# Side-chain requirements of a minibinder against a DjlA N-terminal domain protein

The surface covered by the binder was largely helical, with exposed leucine, isoleucine and valine side chains set among charged residues. It brought together the N-terminus, an internal helical stretch and the C-terminal region of the target, a co-chaperone DjlA N-terminal domain-containing protein from Pseudomonadota.

Target sequence: MLIKMLPYEKKALLVELDRLLALSDNPLLWDGKTKDELTSDSDLNNLTIQKDSLETELLEEMEQYSPGLSDKGVFGGVFSRSAEDNLIEKLKVYPLSRIDAPGSRIQAATAVLKILLEDKKTENLATPKIIIFQLFLVALRDGQISSIEWMLLKDIQLYFKVPDFIFKDLLDRAEELNSEVSKTLSLIIE

Starting minibinder, 63 residues: MTKKEIRQLRFAWTDTFTYERMFGDLLSPEDRKDPDVQERMKDYKEMADRDMAKQMRVRKRSR

Structure prediction before any mutation:
């Protein structure tokens, strides 16, 4: 995990950015149920984001190298609230009929991204490249980058002022690396 | 191999290939001059080598 390459604050940032990308377009559950399963007894305030085992394992692996969330009075934390909890809060402002609309999902995710990127500028030219490359690897985990993930990645590019030719080069390298890893695993696993 | 073992092997190879790319062309010569970047690259290499060695031991036991 490239997280080892980052200074302390940027380790925390990368984990939360990865969490945001992984969860940004995932299905929503109310009281553990899909929209179609809701009844008059369902607690619509109990909004959660569905996760698969790949996403869960990836995030758990990343968290080994990062400071946890800060608690009031806990030393060493960078963020007091997870990207997941922030995303749920931003989504709750939408009525049930509109919460799954692409515009609603994009607006909520973008609002969380602004929170995460607050005061995160760096003079280190390597740090933005490392962050963006790792985010591409996460976004490509199932072979394709979703529209929401692309928009978030572009916003991150613009925040760090990474030139377009570097951004494209990082993507091309992430795709090639994923292909090489997949080929190597196929030869090893049989 | 379990799904978890396959994912751990994928993580180890991903880190190994990422390190190779970083020395080759991912970081510019200017990026590499930063002493903080140099220290972190050494730490990354050490982690990637440990993870790969762990996966090679698990594979040998399965033979």
């Amino acid at each position: 995990m490239l997280i080892k390459m980052l200074p302390y604050e940027k380790k925390a940032l990368l984990v939360e950015l990865d969490r945001l990308l992984a969860l940004s377009d995932n299905p929503l559950l109310w009281d553990g149920k899909t929209k179609d399963e809701l009844t008059s007894d369902s607690d619509l305030n109990n909004l959660t984001i569905q996760k698969d085992s790949l996403e869960t394992e990836l995030l758990e692996e990343m968290e080994q190298y990062s400071p946890g969330l800060s608690d009031k009075g806990v030393f060493g934390g960078v963020f007091s609230r997870s990207a997941e909890d922030n995303l749920i809060e931003k989504l709750k402002v939408y009525p049930l009929s509109r919460i799954d609309a692409p515009g609603s999902r994009i607006q909520a995710a973008t609002a969380v991204l602004k929170i995460l990127l607050e005061d995160k500028k760096t003079e280190n030219l390597a740090t933005p490249k490392i962050i963006i490359f790792q985010l591409f690897l996460v976004a490509l985990r199932d072979g394709q980058i979703s529209s929401i993930e692309w928009m978030l990645l572009k916003d991150i590019q613009l925040y760090f002022k990474v030139p377009d030719f570097i951004f494209k080069d990082l993507l091309d390298r992430a795709e090639e690396l994923n292909s090489e890893v997949s080929k190597t695993l196929s030869l090893i696993i049989e | 191999m379990t799904k978890k073992e396959i994912r751990q092997l994928r993580f180890a190879w991903t880190d190994t290939f990422t390190y190779e790319r970083m020395f080759g062309d991912l970081l510019s010569p200017e990026d590499r001059k930063d002493p903080d970047v140099q220290e972190r690259m050494k730490d990354y290499k050490e982690m990637a080598d440990r993870d790969m060695a762990k996966q090679m031991r698990v594979r040998k036991r399965s033979r």

Each variant was built from, and compared with, the best design so far, termed the incumbent. All structures and binding effects were predicted computationally, and none was measured in the laboratory.

## Contacts of the third helix and its preceding loop

D34G removed the side chain of a binder loop aspartate that only grazed the target's Asn124. With D34G installed, the binder was predicted to be inferior, and it could not be placed reliably on the target. So marginal a contact hardly explained the loss, although glycine may have made the loop too flexible.

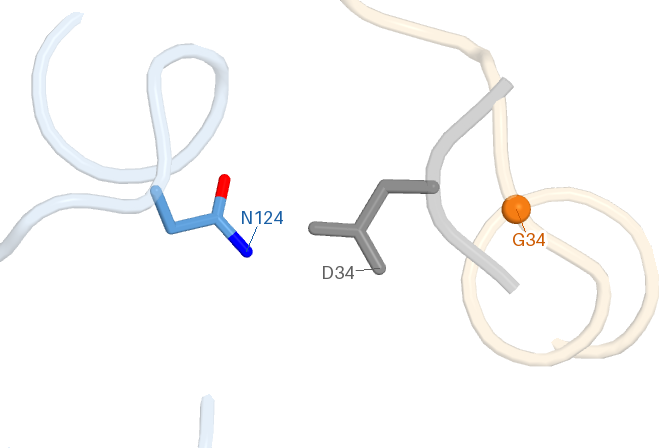
D34G beside target Asn124, with the old side chain in gray, the new residue in orange and the target in blue. These views use one predicted model apiece and draw its polar contacts as dashes; the text counts only contacts that most of the models share.

R59I replaced a third-helix arginine that rested against the target's Ile188. Taken on its own, it appeared roughly neutral for predicted binding and was not retained. Isoleucine kept the contact, suggesting that it required no charge. Elsewhere, binder Trp13 reached target Val181, while binder Asp31 lost its salt bridge to target Lys129.

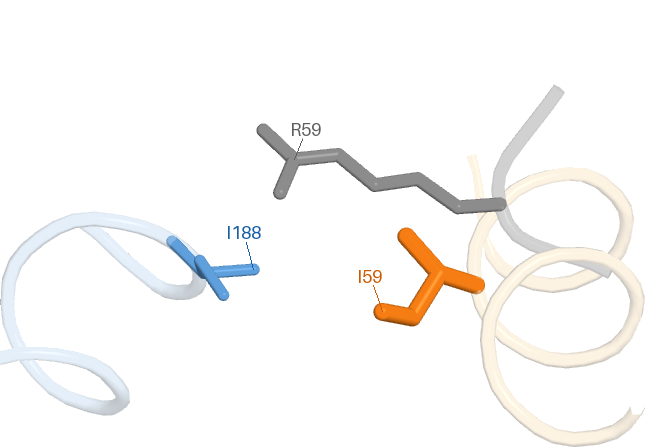
R59I beside target Ile188.

R40K exchanged one cation for another in the third helix, where arginine lay against the target's Met5. Computed binding strength seemed lower than for the incumbent. No dependable bound arrangement emerged, but the result implied that positive charge alone was insufficient here.

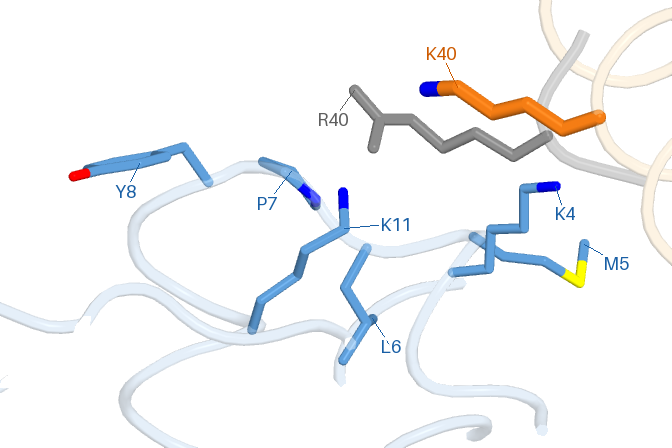
R40K with target Lys4 through Tyr8 and Lys11.

M47V shortened a third-helix methionine that touched the target's Lys4 and Tyr65. When it was introduced, the modelled complex was weaker and its geometry uncertain. Valine, short and branched near the backbone, may have lacked the necessary reach and suited the helix less well.

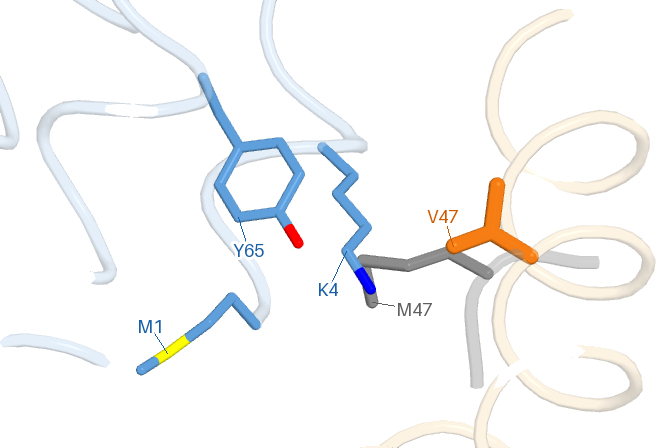
M47V with target Met1, Lys4 and Tyr65.

## The first helix and the target's N-terminus

R10M altered a first-helix arginine that lay across the target's Val181 and Leu185 and hydrogen-bonded to its Ser182. With methionine installed, the design was expected to be a poorer binder. Its contacts could not be assigned, but methionine, though similarly long and flexible, presumably could not replace arginine as a hydrogen-bond donor.

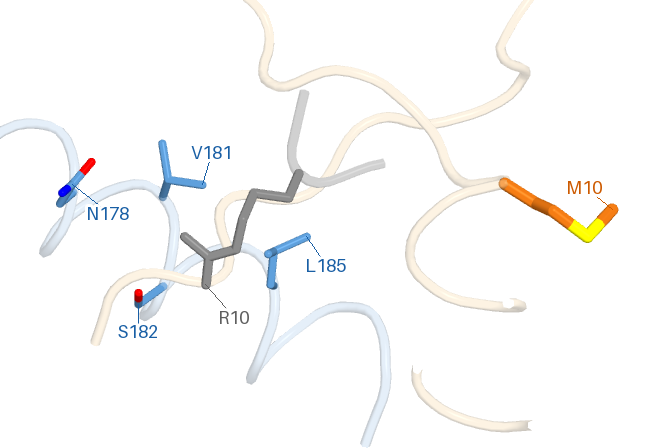
R10M superimposed on the incumbent's pose, with target Asn178, Val181, Ser182 and Leu185.

T14M/D25N/M47F changed three binder sites. In the first helix, Thr14 touched target Leu177 and Asp25 formed a salt bridge with target Arg173; in the third, Met47 met target Lys4 and Tyr65. Taken together, the substitutions appeared to disfavor binding in the model, which gave no trustworthy pose. Added bulk or the lost charge could have contributed, but their effects were inseparable.

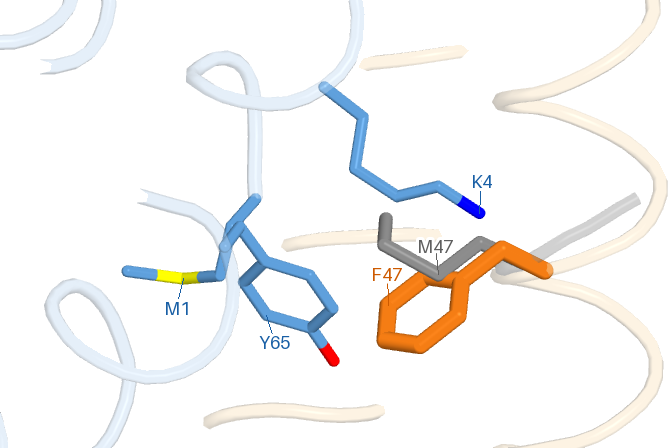
M47F with target Met1, Lys4 and Tyr65.

R10P/F11L/D15K lay wholly in the first helix. Besides Arg10, it replaced Phe11, which contacted target Leu58 and Glu61, and Asp15, which hydrogen-bonded to the backbone of target Met1. Predicted binding strength fell below the incumbent's, and the interface was unresolved. Proline might have distorted the helix, although the smaller leucine and the charge reversal were also plausible causes.

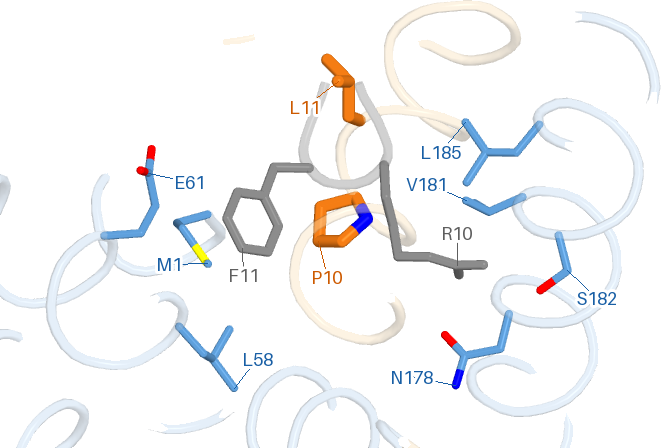
R10P and F11L overlaid on the incumbent's pose, with target residues including Leu58, Glu61, Val181 and Ser182.

L27V/D31E/Y44L involved the binder's loop residue Leu27, which touched target Ala126, and its second-helix Asp31, which met target Leu125 and Ala126 and paired with target Lys129. The third site, Tyr44, covered target Met1, Leu2 and Met5. When these substitutions were introduced, the computed complex was weaker, with no settled orientation. Each preserved charge or broad hydrophobicity, suggesting that shape mattered at one or more sites.

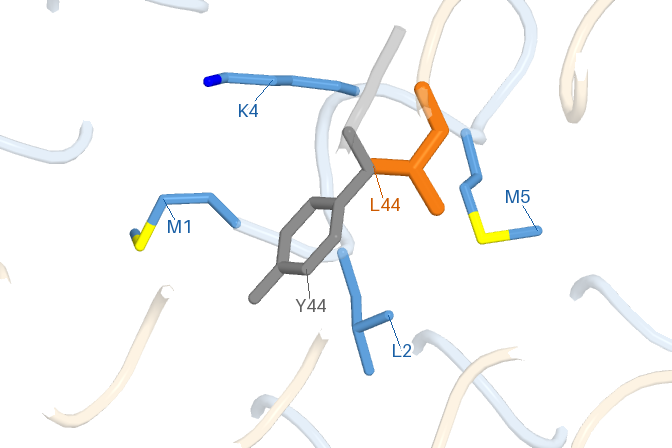
Y44L with target Met1, Leu2, Lys4 and Met5.

D15E lengthened the binder aspartate that accepted a hydrogen bond from the backbone of target Met1. With D15E in place, the binder was predicted to be inferior. The new contacts were uncertain, but an additional methylene could have displaced the carboxylate from a backbone partner with little freedom to follow.

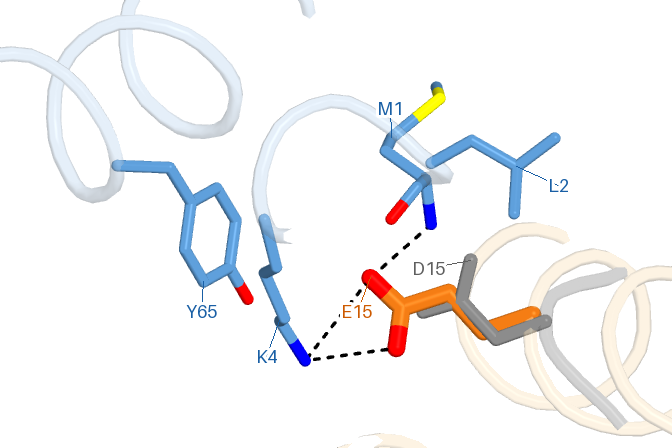
D15E with target Met1, Leu2, Lys4 and Tyr65.

R40Y put an aromatic ring in place of the binder arginine adjoining target Met5. By itself, it appeared about neutral for modelled binding and was not carried forward. Tyrosine spread over the target's Lys4, Met5 and Leu6 and hydrogen-bonded to its Lys11, but binder Met41 left target Met5 and binder Met47 left target Tyr65. Gains and losses perhaps cancelled. Considered alongside R40K, this suggested that a broad, planar group mattered more than charge.

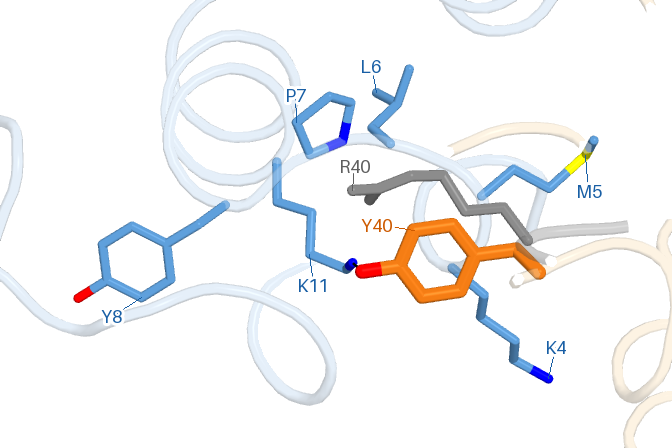
R40Y with target Lys4 through Tyr8 and Lys11.

Y44S removed the third-helix ring that covered the target's Met1, Leu2 and Met5. Expected binding strength was lower than for the incumbent, and no reliable complex was obtained. Serine retained a hydroxyl but probably offered too little surface to these three nonpolar residues.

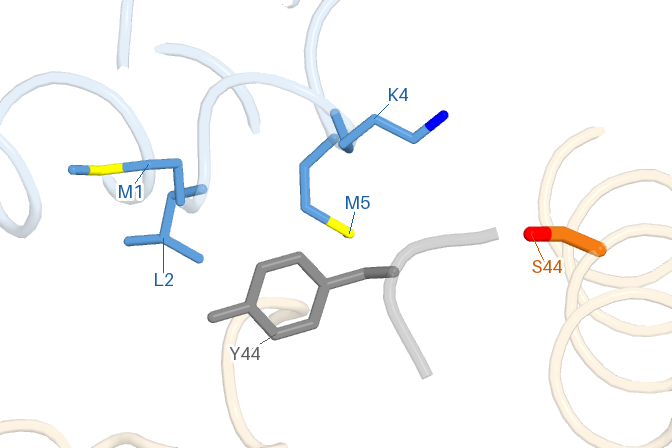
Y44S laid onto the incumbent's pose, with target Met1, Leu2, Lys4 and Met5.

## The target's C-terminal helix and its surroundings

F17D placed an acid in the first helix, where phenylalanine had lain against target Leu177, Glu180, Val181 and Thr184. When it was introduced, the predicted complex was weaker and could not be positioned with confidence. Aspartate likely sacrificed nonpolar packing while bringing a negative charge close to the target's Glu180.

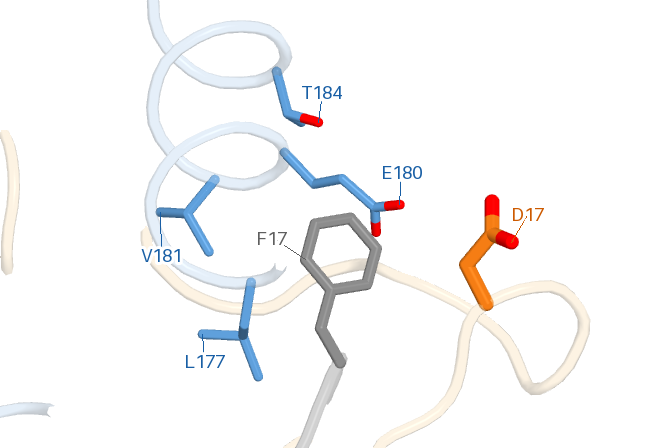
F17D superimposed on the incumbent's pose, with target Leu177, Glu180, Val181 and Thr184.

F17W/L27F/Y44K enlarged that same phenylalanine and the binder leucine beside target Ala126, and replaced the tyrosine over the target's N-terminus with lysine. With all three installed, the design was computed to be an inferior binder, and its contacts remained undefined. Crowding by the larger rings or a charge against nonpolar residues could each have been responsible.

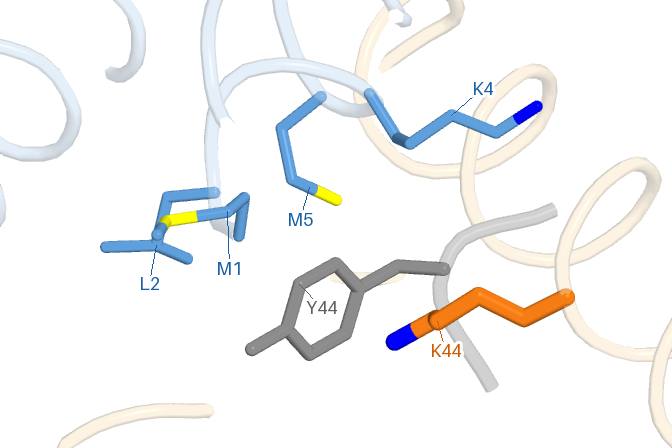
Y44K overlaid on the incumbent's pose, with target Met1, Leu2, Lys4 and Met5.

R10Y substituted tyrosine for the binder arginine that engaged target Val181, Ser182 and Leu185. In isolation, it appeared to disfavor predicted binding, leaving the starting design as the incumbent. No clear binding mode was found. Since neither methionine nor tyrosine served, the site probably depended on arginine's combination of flexible reach and hydrogen bonding.

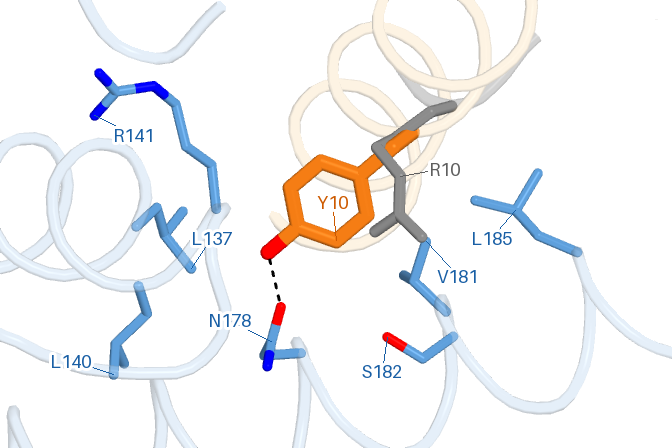
R10Y with target residues including Leu137, Asn178, Val181, Ser182 and Leu185.

W13F reduced the size of a first-helix aromatic residue that touched the target's Thr184 and Ile188. Predicted binding strength was far higher than for the incumbent, which this variant replaced. Phenylalanine kept both contacts and added target Val181 and Leu185, although binder Leu26 lost touch with target Leu170. The smaller ring seemingly fitted between successive turns of the target helix more closely than the indole had.

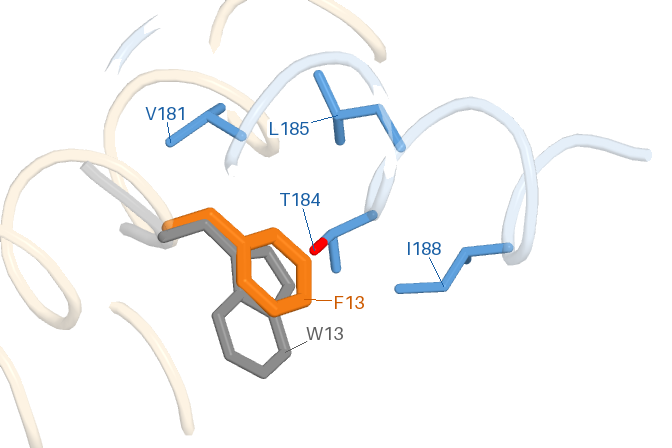
W13F with target Val181, Thr184, Leu185 and Ile188.

D25Y, made on the W13F background, replaced the first-helix aspartate that formed a salt bridge with target Arg173. When it was introduced, the modelled complex was much tighter, and the variant became the incumbent. Tyr25 lay against the target's Asp169, Leu170 and Arg173, hydrogen-bonded to that aspartate, and made a backbone hydrogen bond to target Lys129. A ring offering both packing surface and a polar tip plausibly outweighed the lost ion pair.

Neighbouring contacts also shifted. Binder Leu26 moved from target Phe133 to target Leu2 and Lys129, and binder Asp15 settled against target Met1. Binder Asp31 gave up its contact with target Ala126 and its salt bridge to target Lys129.

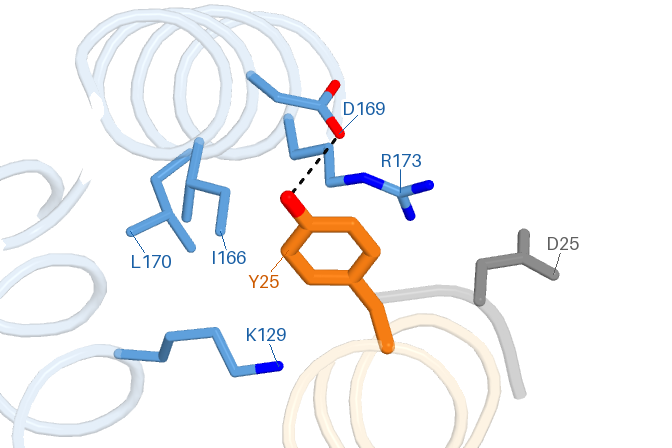
D25Y with target Lys129, Ile166, Asp169, Leu170 and Arg173.

F11R/F13I/R59V was built on the W13F/D25Y design. There, binder Phe11 touched target Glu57, Leu58 and Glu61, while binder Phe13 occupied the patch from target Val181 to Ile188. Binder Arg59 leaned on target Ile188 and hydrogen-bonded to its backbone. With these substitutions installed, the binder was predicted to be superior, and all three were retained.

Arg11 formed a salt bridge with target Glu61 and touched target Met1, Ile13 preserved the phenylalanine's contacts, and Val59 remained against target Ile188 without the hydrogen bond. The binder's Lys4, Ile6 and Met56 gained contacts with target Glu57, Leu185 and Ile188, respectively, whereas its Arg7 and Met47 lost target Ser53 and Tyr65. Charge complementarity and compact aliphatic packing may both have helped, but no single substitution could be credited.

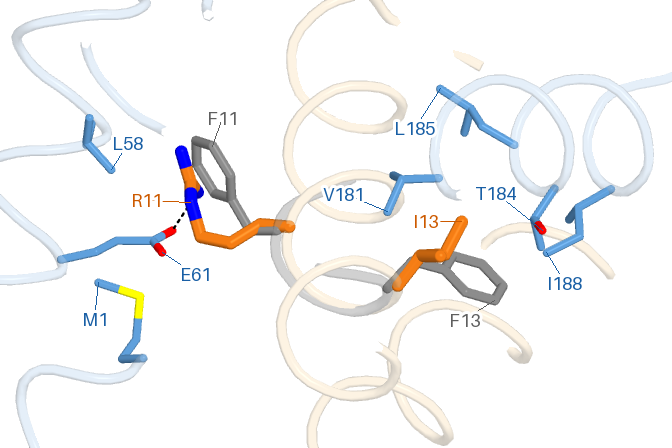
F13I and F11R with target Met1, Leu58, Glu61, Val181, Thr184, Leu185 and Ile188.

## The interface as a whole

The highest-ranked design differed from the start by F11R/W13I/D25Y/R59V. It was predicted to bind far better, through a confidently modelled interface.

Final sequence: MTKKEIRQLRRAITDTFTYERMFGYLLSPEDRKDPDVQERMKDYKEMADRDMAKQMRVVKRSR

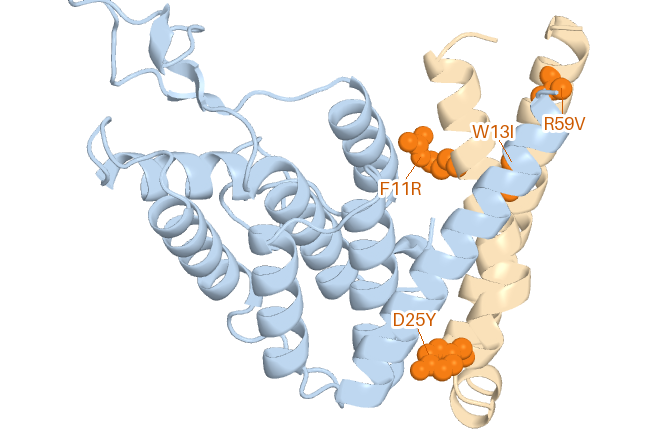
The final complex, with the target in pale blue, the binder in pale orange and side chains that differ from the start as orange spheres.

Along the target's C-terminal helix, the predictions favored a nonpolar residue smaller than tryptophan at binder position 13, either phenylalanine or, in the combination tested, isoleucine. They also favored Tyr25 against target Asp169, Leu170 and Arg173, Phe17 for nonpolar packing, and Arg10 for its hydrogen bond to target Ser182. Binder position 59 tolerated arginine or a branched aliphatic residue.

Around the target's N-terminus, the preferred binder residues were a short acid at 15, arginine or tyrosine at 40, tyrosine at 44 and methionine at 47. Arginine at 11 complemented target Glu61, though the evidence came only from a combined variant. The predictions argued against glycine at binder position 34, methionine or tyrosine at 10, aspartate at 17 and small side chains at 44 or 47. They also disfavored D15E and R40K, which preserved charge but altered reach or shape.